# A helical minibinder against Migration and invasion enhancer 1

The binder covers a surface of Migration and invasion enhancer 1, from Cyclorrhapha, made of three parts: a loop with adjacent arginines, a short helix followed by an exposed leucine, and the largely hydrophobic C-terminal tail. All structures and binding effects described here are computed, and none has been measured.

Target sequence: MVKVEVEYCGTCNFSGQCQLLRQFLLASNPDLEVSCRQGRRGSFEVAIDGQLVHSKLSSLAFPQHASVLDQVQRAQRGESVNTVREEPIKDCILM

Starting binder, 65 residues: DDEEENEAIEAIIDALMKIIDAKKKIIQYIRENGSGEEAKNAIKALKSTIRSLYALIQYLDSLKS

In silico complex, binder last:
Amino acid sequence: MVKVEVEYCGTCNFSGQCQLLRQFLLASNPDLEVSCRQGRRGSFEVAIDGQLVHSKLSSLAFPQHASVLDQVQRAQRGESVNTVREEPIKDCILM
Amino acid sequence: DDEEENEAIEAIIDALMKIIDAKKKIIQYIRENGSGEEAKNAIKALKSTIRSLYALIQYLDSLKS
């Protein structure tokens, strides 16, 4: 079973962003394990089976939900996961 | 350890987070109003600064008891 773990900044109010990603992933994969955990200031760090696929601390952007789903599906097929695509710069107000 | 020291550290972290937010707004302003190599380089420098500020914040947070 693929496990998605998200570390997010609670004081930044990113818990809602984590819930949106979680609901998006579960809509396609109801049996997926998705956890949201408060962590570092400014964080929104997504790991799939322990492999980091997105870092807001590094990229300064939220991940594209569809790209996270693509990597989940790769992991479900036993394939290696890759870094996900970021939100387009002109559409990203929250860096 | 000392509650007063932790409160001072937290106040510094909060101030640094506000500086980061201001720099993000400056990046957005440049994207909407700037162009060319100078704008691209300014955004790159602002992003690098923001990453350094996050690193400082993480270190300061580690000093709290």

At the start, binder Glu10, Ile13 and Asp14 on helix 1 and Ile57 and Gln58 on helix 2 meet the arginine loop at target Arg40 and Arg41. Helix 2 also covers target Leu60, while the later turns of helix 1 reach the tail. Each candidate is made from the running best and compared with it. All swaps are in the binder.

## The tail's edge and the short helix

Candidate 1 combines Arg31→Asp on helix 1 with Arg51→Met on helix 2, and the predicted effect is strongly negative. Arg31 originally rests against target Ile89, while Arg51 lies across target Ser58 and Leu60 and hydrogen-bonds to the Ser58 backbone. The candidate cannot be placed reliably on the target. Methionine cannot supply that hydrogen bond, a plausible cost, but either swap could be responsible.

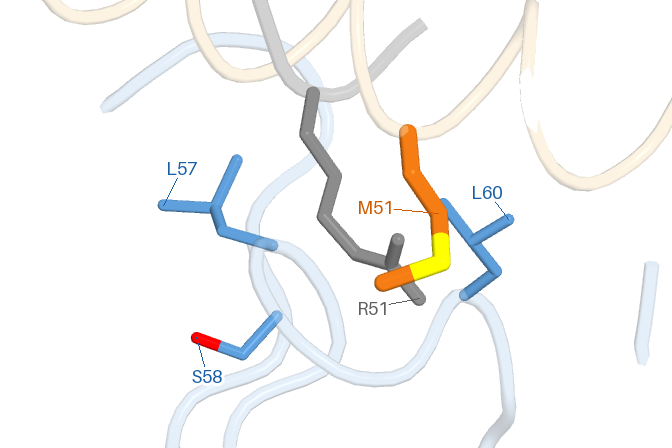
Arg51→Met beside target Leu57, Ser58 and Leu60, with the old side chain gray, the new one orange and target residues blue. Each close-up shows one of several predicted models, with close polar atoms joined by dashes; only those that persist from model to model count as bonds in the text.

Candidate 2, Arg31→Leu alone, is predicted to be harmless but brings no gain, so the starting design stays. Leucine only grazes target Ile89, where arginine makes fuller contact. That contact and the positive charge therefore seem dispensable, although this does not show that aspartate is tolerated.

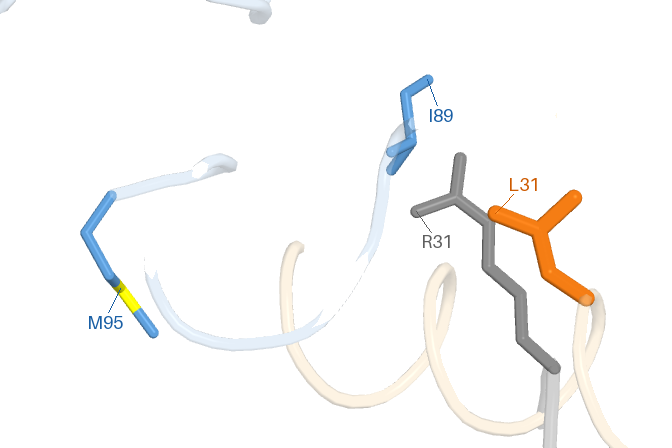
Arg31→Leu with target Ile89 and Met95.

## The arginine loop

Ile13→Lys on helix 1, candidate 3, is predicted to impair binding severely. Isoleucine lies against target Arg41, and with lysine no dependable binding arrangement emerges. The likely problem is that a nonpolar support for the arginine becomes a positive charge that repels it.

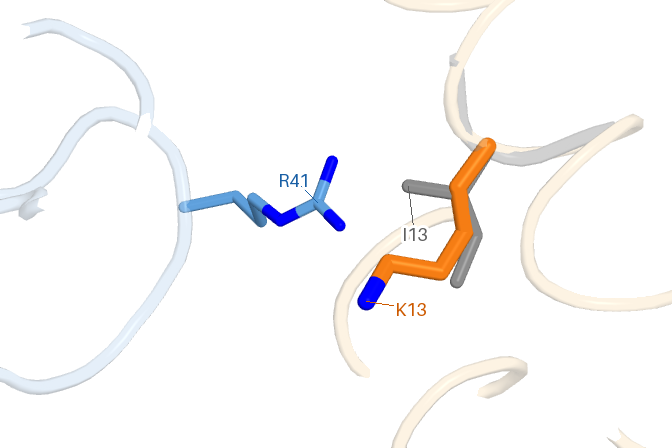
Ile13→Lys near target Arg41, overlaid on the earlier design's pose.

Candidate 4 makes two helix 1 swaps, Glu10→Tyr and Ile27→Leu, with a large negative predicted effect. Glu10 forms a salt bridge with target Arg41, whereas Ile27 has no consistent target contact. The new complex is too uncertain to read. Neutral tyrosine cannot keep the salt bridge, which makes it the more obvious suspect, though Leu27 may contribute.

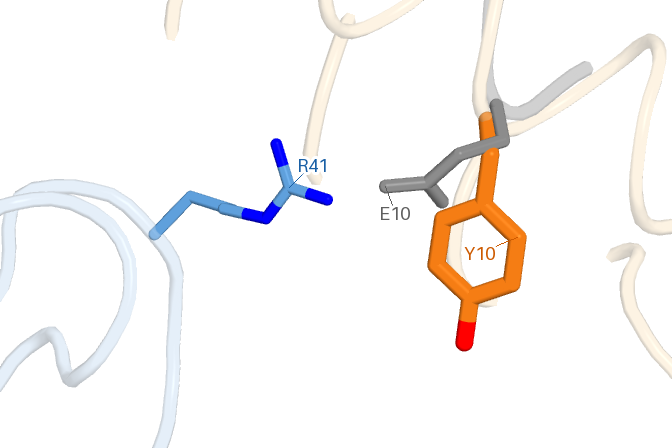
Glu10→Tyr near target Arg41, overlaid on the earlier design's pose.

Candidate 5 pairs Glu10→Tyr with Arg31→Ile and is predicted to be very harmful. The original residues meet target Arg41 and Ile89 respectively, and their replacements cannot be positioned with confidence. Since position 31 accepts the similar leucine, suspicion again falls on replacing Glu10, although tyrosine is never tested alone.

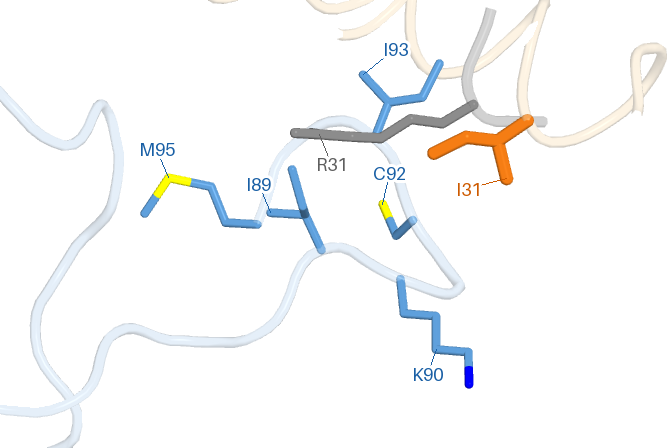
Arg31→Ile with target Ile89, Lys90, Cys92, Ile93 and Met95.

## Between the short helix and the tail

For candidate 6, Tyr54→His on helix 2, the predicted effect is strongly negative. The tyrosine covers target Gly42, Leu57 and Leu60, spanning the arginine loop and short helix. Histidine yields no trustworthy pose, perhaps because its smaller, more polar ring is a poor cover for this nonpolar patch.

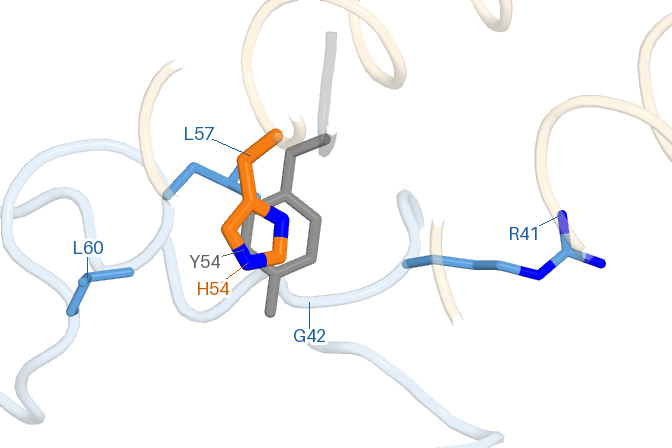
Tyr54→His among target Arg41, Gly42, Leu57 and Leu60.

Lys24→Phe on helix 1, candidate 7, is predicted to improve binding greatly. The lysine touches target Met95 but sits near another positive charge, target Lys56. Phenylalanine instead nestles against target Leu60, Cys92 and Leu94, and binder Met17 gains contact with target Arg41. The swap probably both relieves repulsion and buries hydrophobic surface. This candidate becomes the running best, and Phe24 is carried forward.

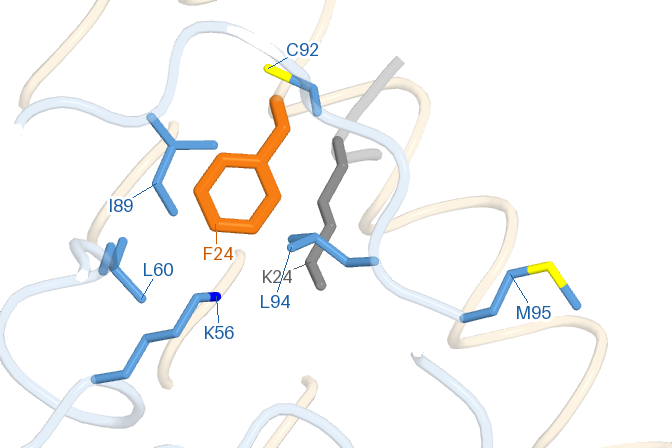
Lys24→Phe with target Lys56, Leu60, Ile89, Cys92, Leu94 and Met95.

## Along the helices, from arginine loop to tail

Candidate 8 carries Gln58→Asp on helix 2 and is predicted to be very harmful. Both side chains touch target Arg40, but the binder shifts and its Phe24 loses contact with target Leu94. An acid beside an arginine looks attractive, yet no salt bridge appears. The shorter side chain may favor a position that compromises packing elsewhere.

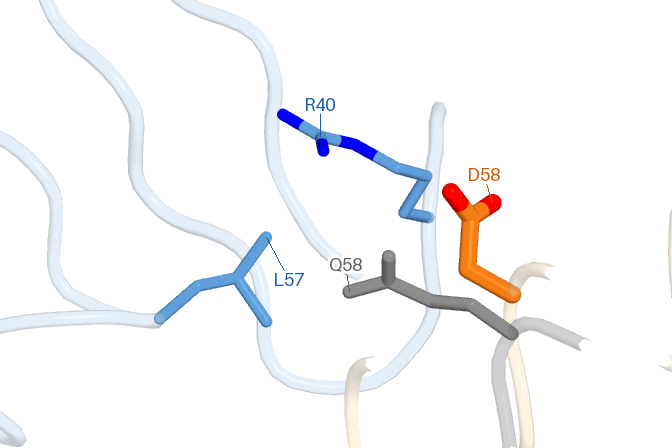
Gln58→Asp with target Arg40 and Leu57.

Glu10→His and Met17→Gln, both on helix 1, give candidate 9 a strongly negative predicted effect. In the running best, Glu10 pairs with target Arg41, and Met17 touches both that arginine and target Met95. No reliable complex is obtained after the swaps. Losing the negative charge, making position 17 polar, or both could explain this.

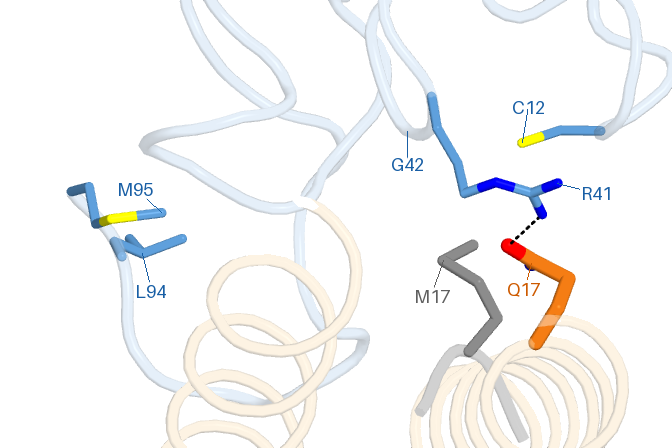
Met17→Gln with target Cys12, Arg41, Gly42, Leu94 and Met95.

With Ile13→Val, candidate 10, the predicted effect is neutral. Valine keeps the contact with target Arg41. Elsewhere, binder Asp21 gains contact with target Met95 and binder Asp61 forms a salt bridge to Arg41, without a net benefit. A smaller branched, nonpolar side chain appears sufficient here, but the running best keeps Ile13.

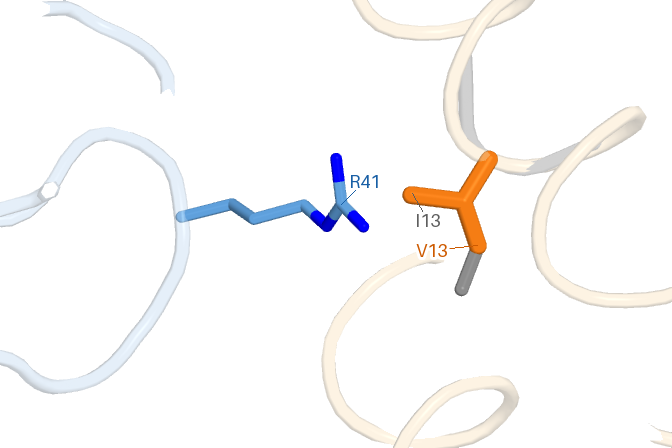
Ile13→Val beside target Arg41.

Candidate 11 joins Ile13→Gln to Gln58→Asp and is predicted to impair binding greatly. The original residues lie against target Arg41 and Arg40 respectively, and the candidate's placement is uncertain. Asp58 is already very unfavorable alone, so this result says little about glutamine at position 13.

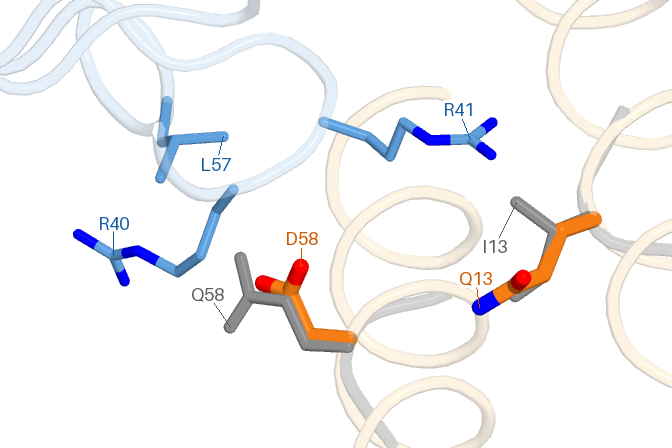
Ile13→Gln and Gln58→Asp with target Arg40, Arg41 and Leu57, overlaid on the earlier design's pose.

In candidate 12, the helix 1 swaps Glu3→Asp and Phe24→Glu are together predicted to be very harmful. Glu3 has no lasting target contact, while Phe24 sits among target Leu60, Cys92 and Leu94. The model settles on no convincing pose. Putting a charge into that hydrophobic cluster is the likelier cause, even with target Lys56 nearby as a possible partner.

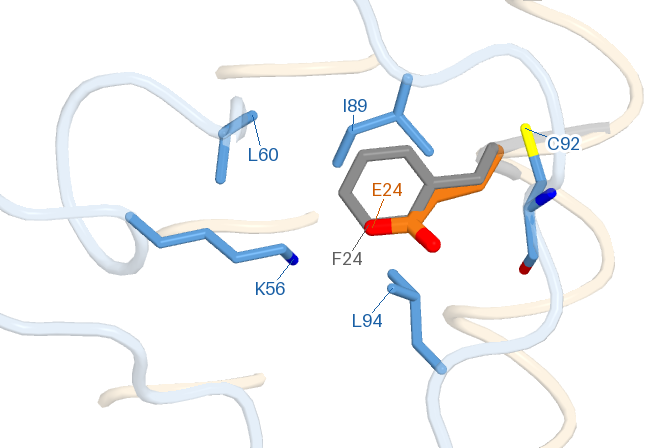
Phe24→Glu with target Lys56, Leu60, Ile89, Cys92 and Leu94, overlaid on the earlier design's pose.

Candidate 13, Asp14→Thr on helix 1 with Ile57→Val on helix 2, has a negative predicted effect. Threonine gives up the aspartate's salt bridge to target Arg41 and finds no stable partner, while valine touches Arg41 as isoleucine does. Binder Gln58 gains a hydrogen bond to that arginine's backbone, and binder Asp61 gains a salt bridge to it. These gains apparently fall short of replacing Asp14, though the smaller valine may also cost something.

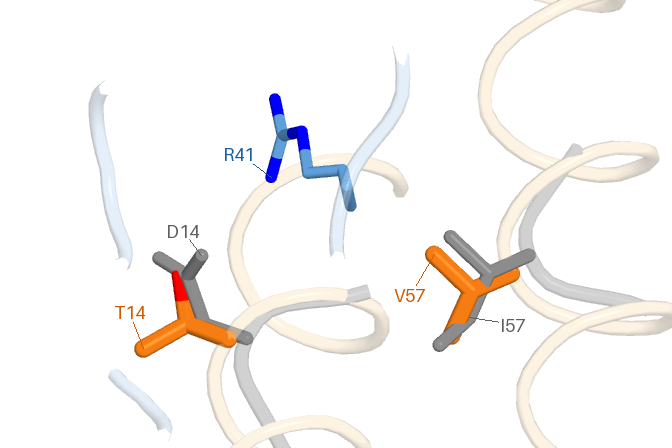
Ile57→Val and Asp14→Thr around target Arg41.

## The Leu60 patch and the tail's tip

Tyr54→Phe, candidate 14, is predicted to impair binding severely. Phenylalanine retains the contacts with target Gly42, Leu57 and Leu60 and adds Arg41 and Ile93. Tail contacts also change: binder Met17 reaches target Leu94, binder Asp21 reaches target Cys92, and binder Phe24 trades target Leu94 for Ile93. These contacts do not readily explain the loss. Only a hydroxyl is removed, which suggests that this group matters in addition to the ring.

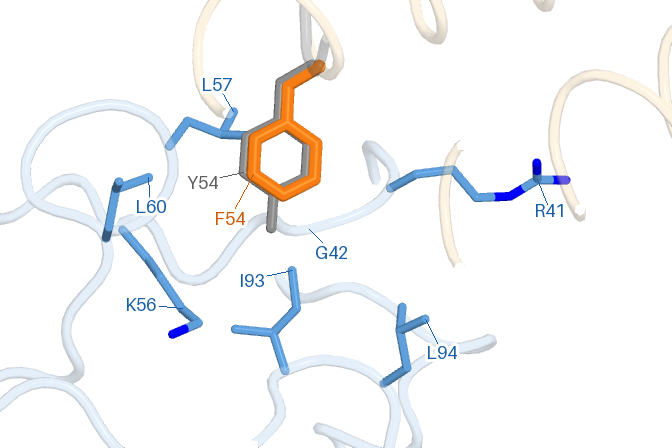
Tyr54→Phe with target Arg41, Gly42, Lys56, Leu57, Leu60, Ile93 and Leu94.

Candidate 15 introduces Lys47→Tyr on helix 2, and the predicted effect is strongly negative. Lysine leans on target Leu60, presumably through its flexible hydrocarbon stem. With tyrosine the binder has no well-defined placement. A rigid ring may fit poorly here, or the positive charge may matter.

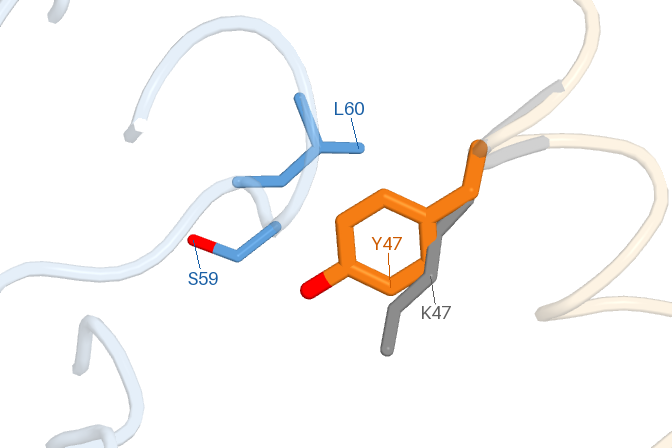
Lys47→Tyr near target Ser59 and Leu60, overlaid on the earlier design's pose.

Candidate 16 changes neighbors on helix 1, Asp21→Lys and Ala22→Glu, and is predicted to be helpful. Asp21 only brushes target Leu94, and Lys21 lightly touches Leu94 and Met95. Position 22 makes no persistent target contact either way, so the contacts explain little. Lysine might suit the target's nearby C-terminal carboxylate, or the pair might stabilize the binder's helix, but neither swap can be credited alone. Both are carried forward in the new running best.

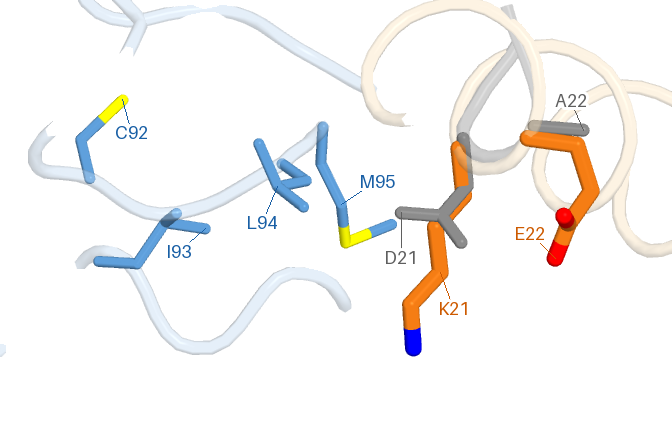
Asp21→Lys and Ala22→Glu with target Cys92, Ile93, Leu94 and Met95.

## The rim of the interface

Ile9→Lys on helix 1 and Lys47→Gln on helix 2, candidate 17, are predicted to impair binding. Neither residue at position 9 steadily engages the target, and Gln47 preserves the contact with target Leu60, leaving no clear explanation in the contacts. Both replacements of Lys47 remove a positive charge, which may be relevant, but Lys9 could also affect the binder itself.

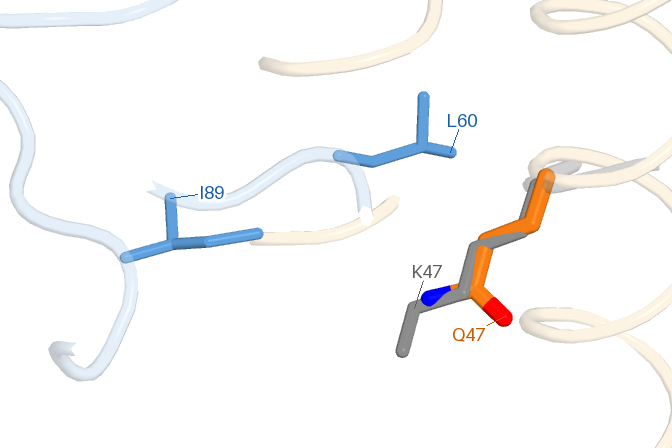
Lys47→Gln with target Leu60 and Ile89.

Candidate 18, Glu7→Gln early in helix 1, leaves predicted binding essentially unchanged. Neither side chain holds a contact with the target, so this charge seems to matter little. The swap is not kept.

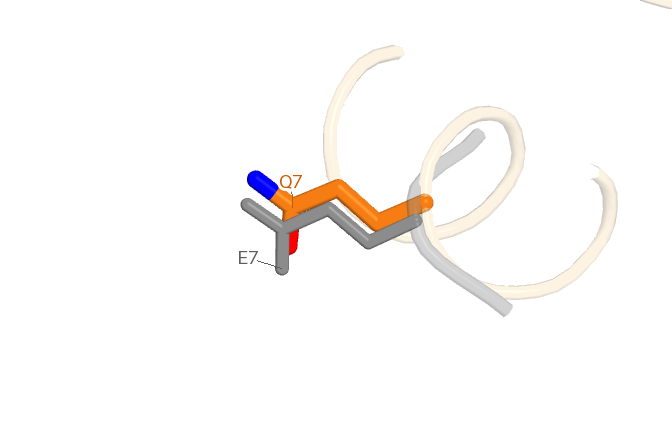
Glu7→Gln, with no target residue close enough to be drawn.

## The whole interface

The overall best is candidate 16, which carries Asp21→Lys, Ala22→Glu and Lys24→Phe. It is predicted to bind much better than the starting design, and its interface is modelled with confidence.

Final sequence: DDEEENEAIEAIIDALMKIIKEKFKIIQYIRENGSGEEAKNAIKALKSTIRSLYALIQYLDSLKS

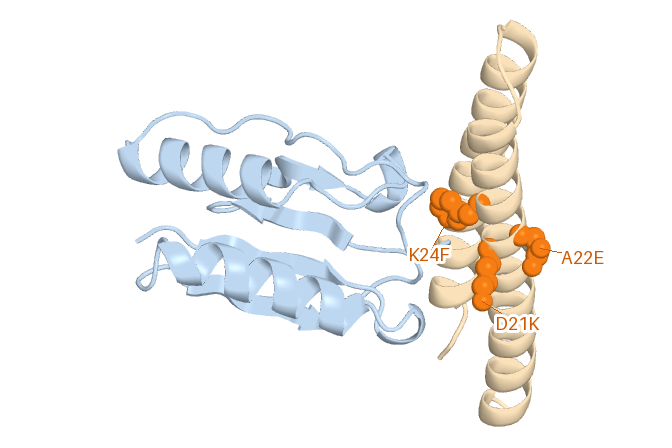
The final complex, with the target pale blue, the binder pale orange and side chains that differ from the start as orange spheres.

Around target Arg41, the predictions favor acids backed by nonpolar support. Binder Glu10 and Asp14 supply salt bridges, while Ile13, Met17 and Ile57 lie against the arginine. Valine also serves at position 13. Beside target Arg40, glutamine is preferred at binder position 58.

Across target Leu60 and the tail, the predictions favor particular aromatic residues. Binder Phe24, the clearest single gain, touches target Leu60, Leu94 and Met95 in the final model. Binder Tyr54 covers target Gly42, Leu57 and Leu60 and hydrogen-bonds to the Met95 backbone, a possible reason why neither histidine nor phenylalanine replaces it. Binder Lys47, Ile50 and Arg51 complete the cover of Leu60, with Arg51 also hydrogen-bonding to the target's Ser58 backbone. At the tail's edge, binder Lys25 rests on target Leu94, and the binder's Lys21 and Glu22 are favored as a pair.

The predictions argue against lysine at binder position 13, a charge at 24, tyrosine at 47, aspartate at 58 and loss of the Tyr54 hydroxyl. With less certainty, because the evidence comes from paired swaps, they also argue against giving up the acids at 10 and 14 or the arginine at 51.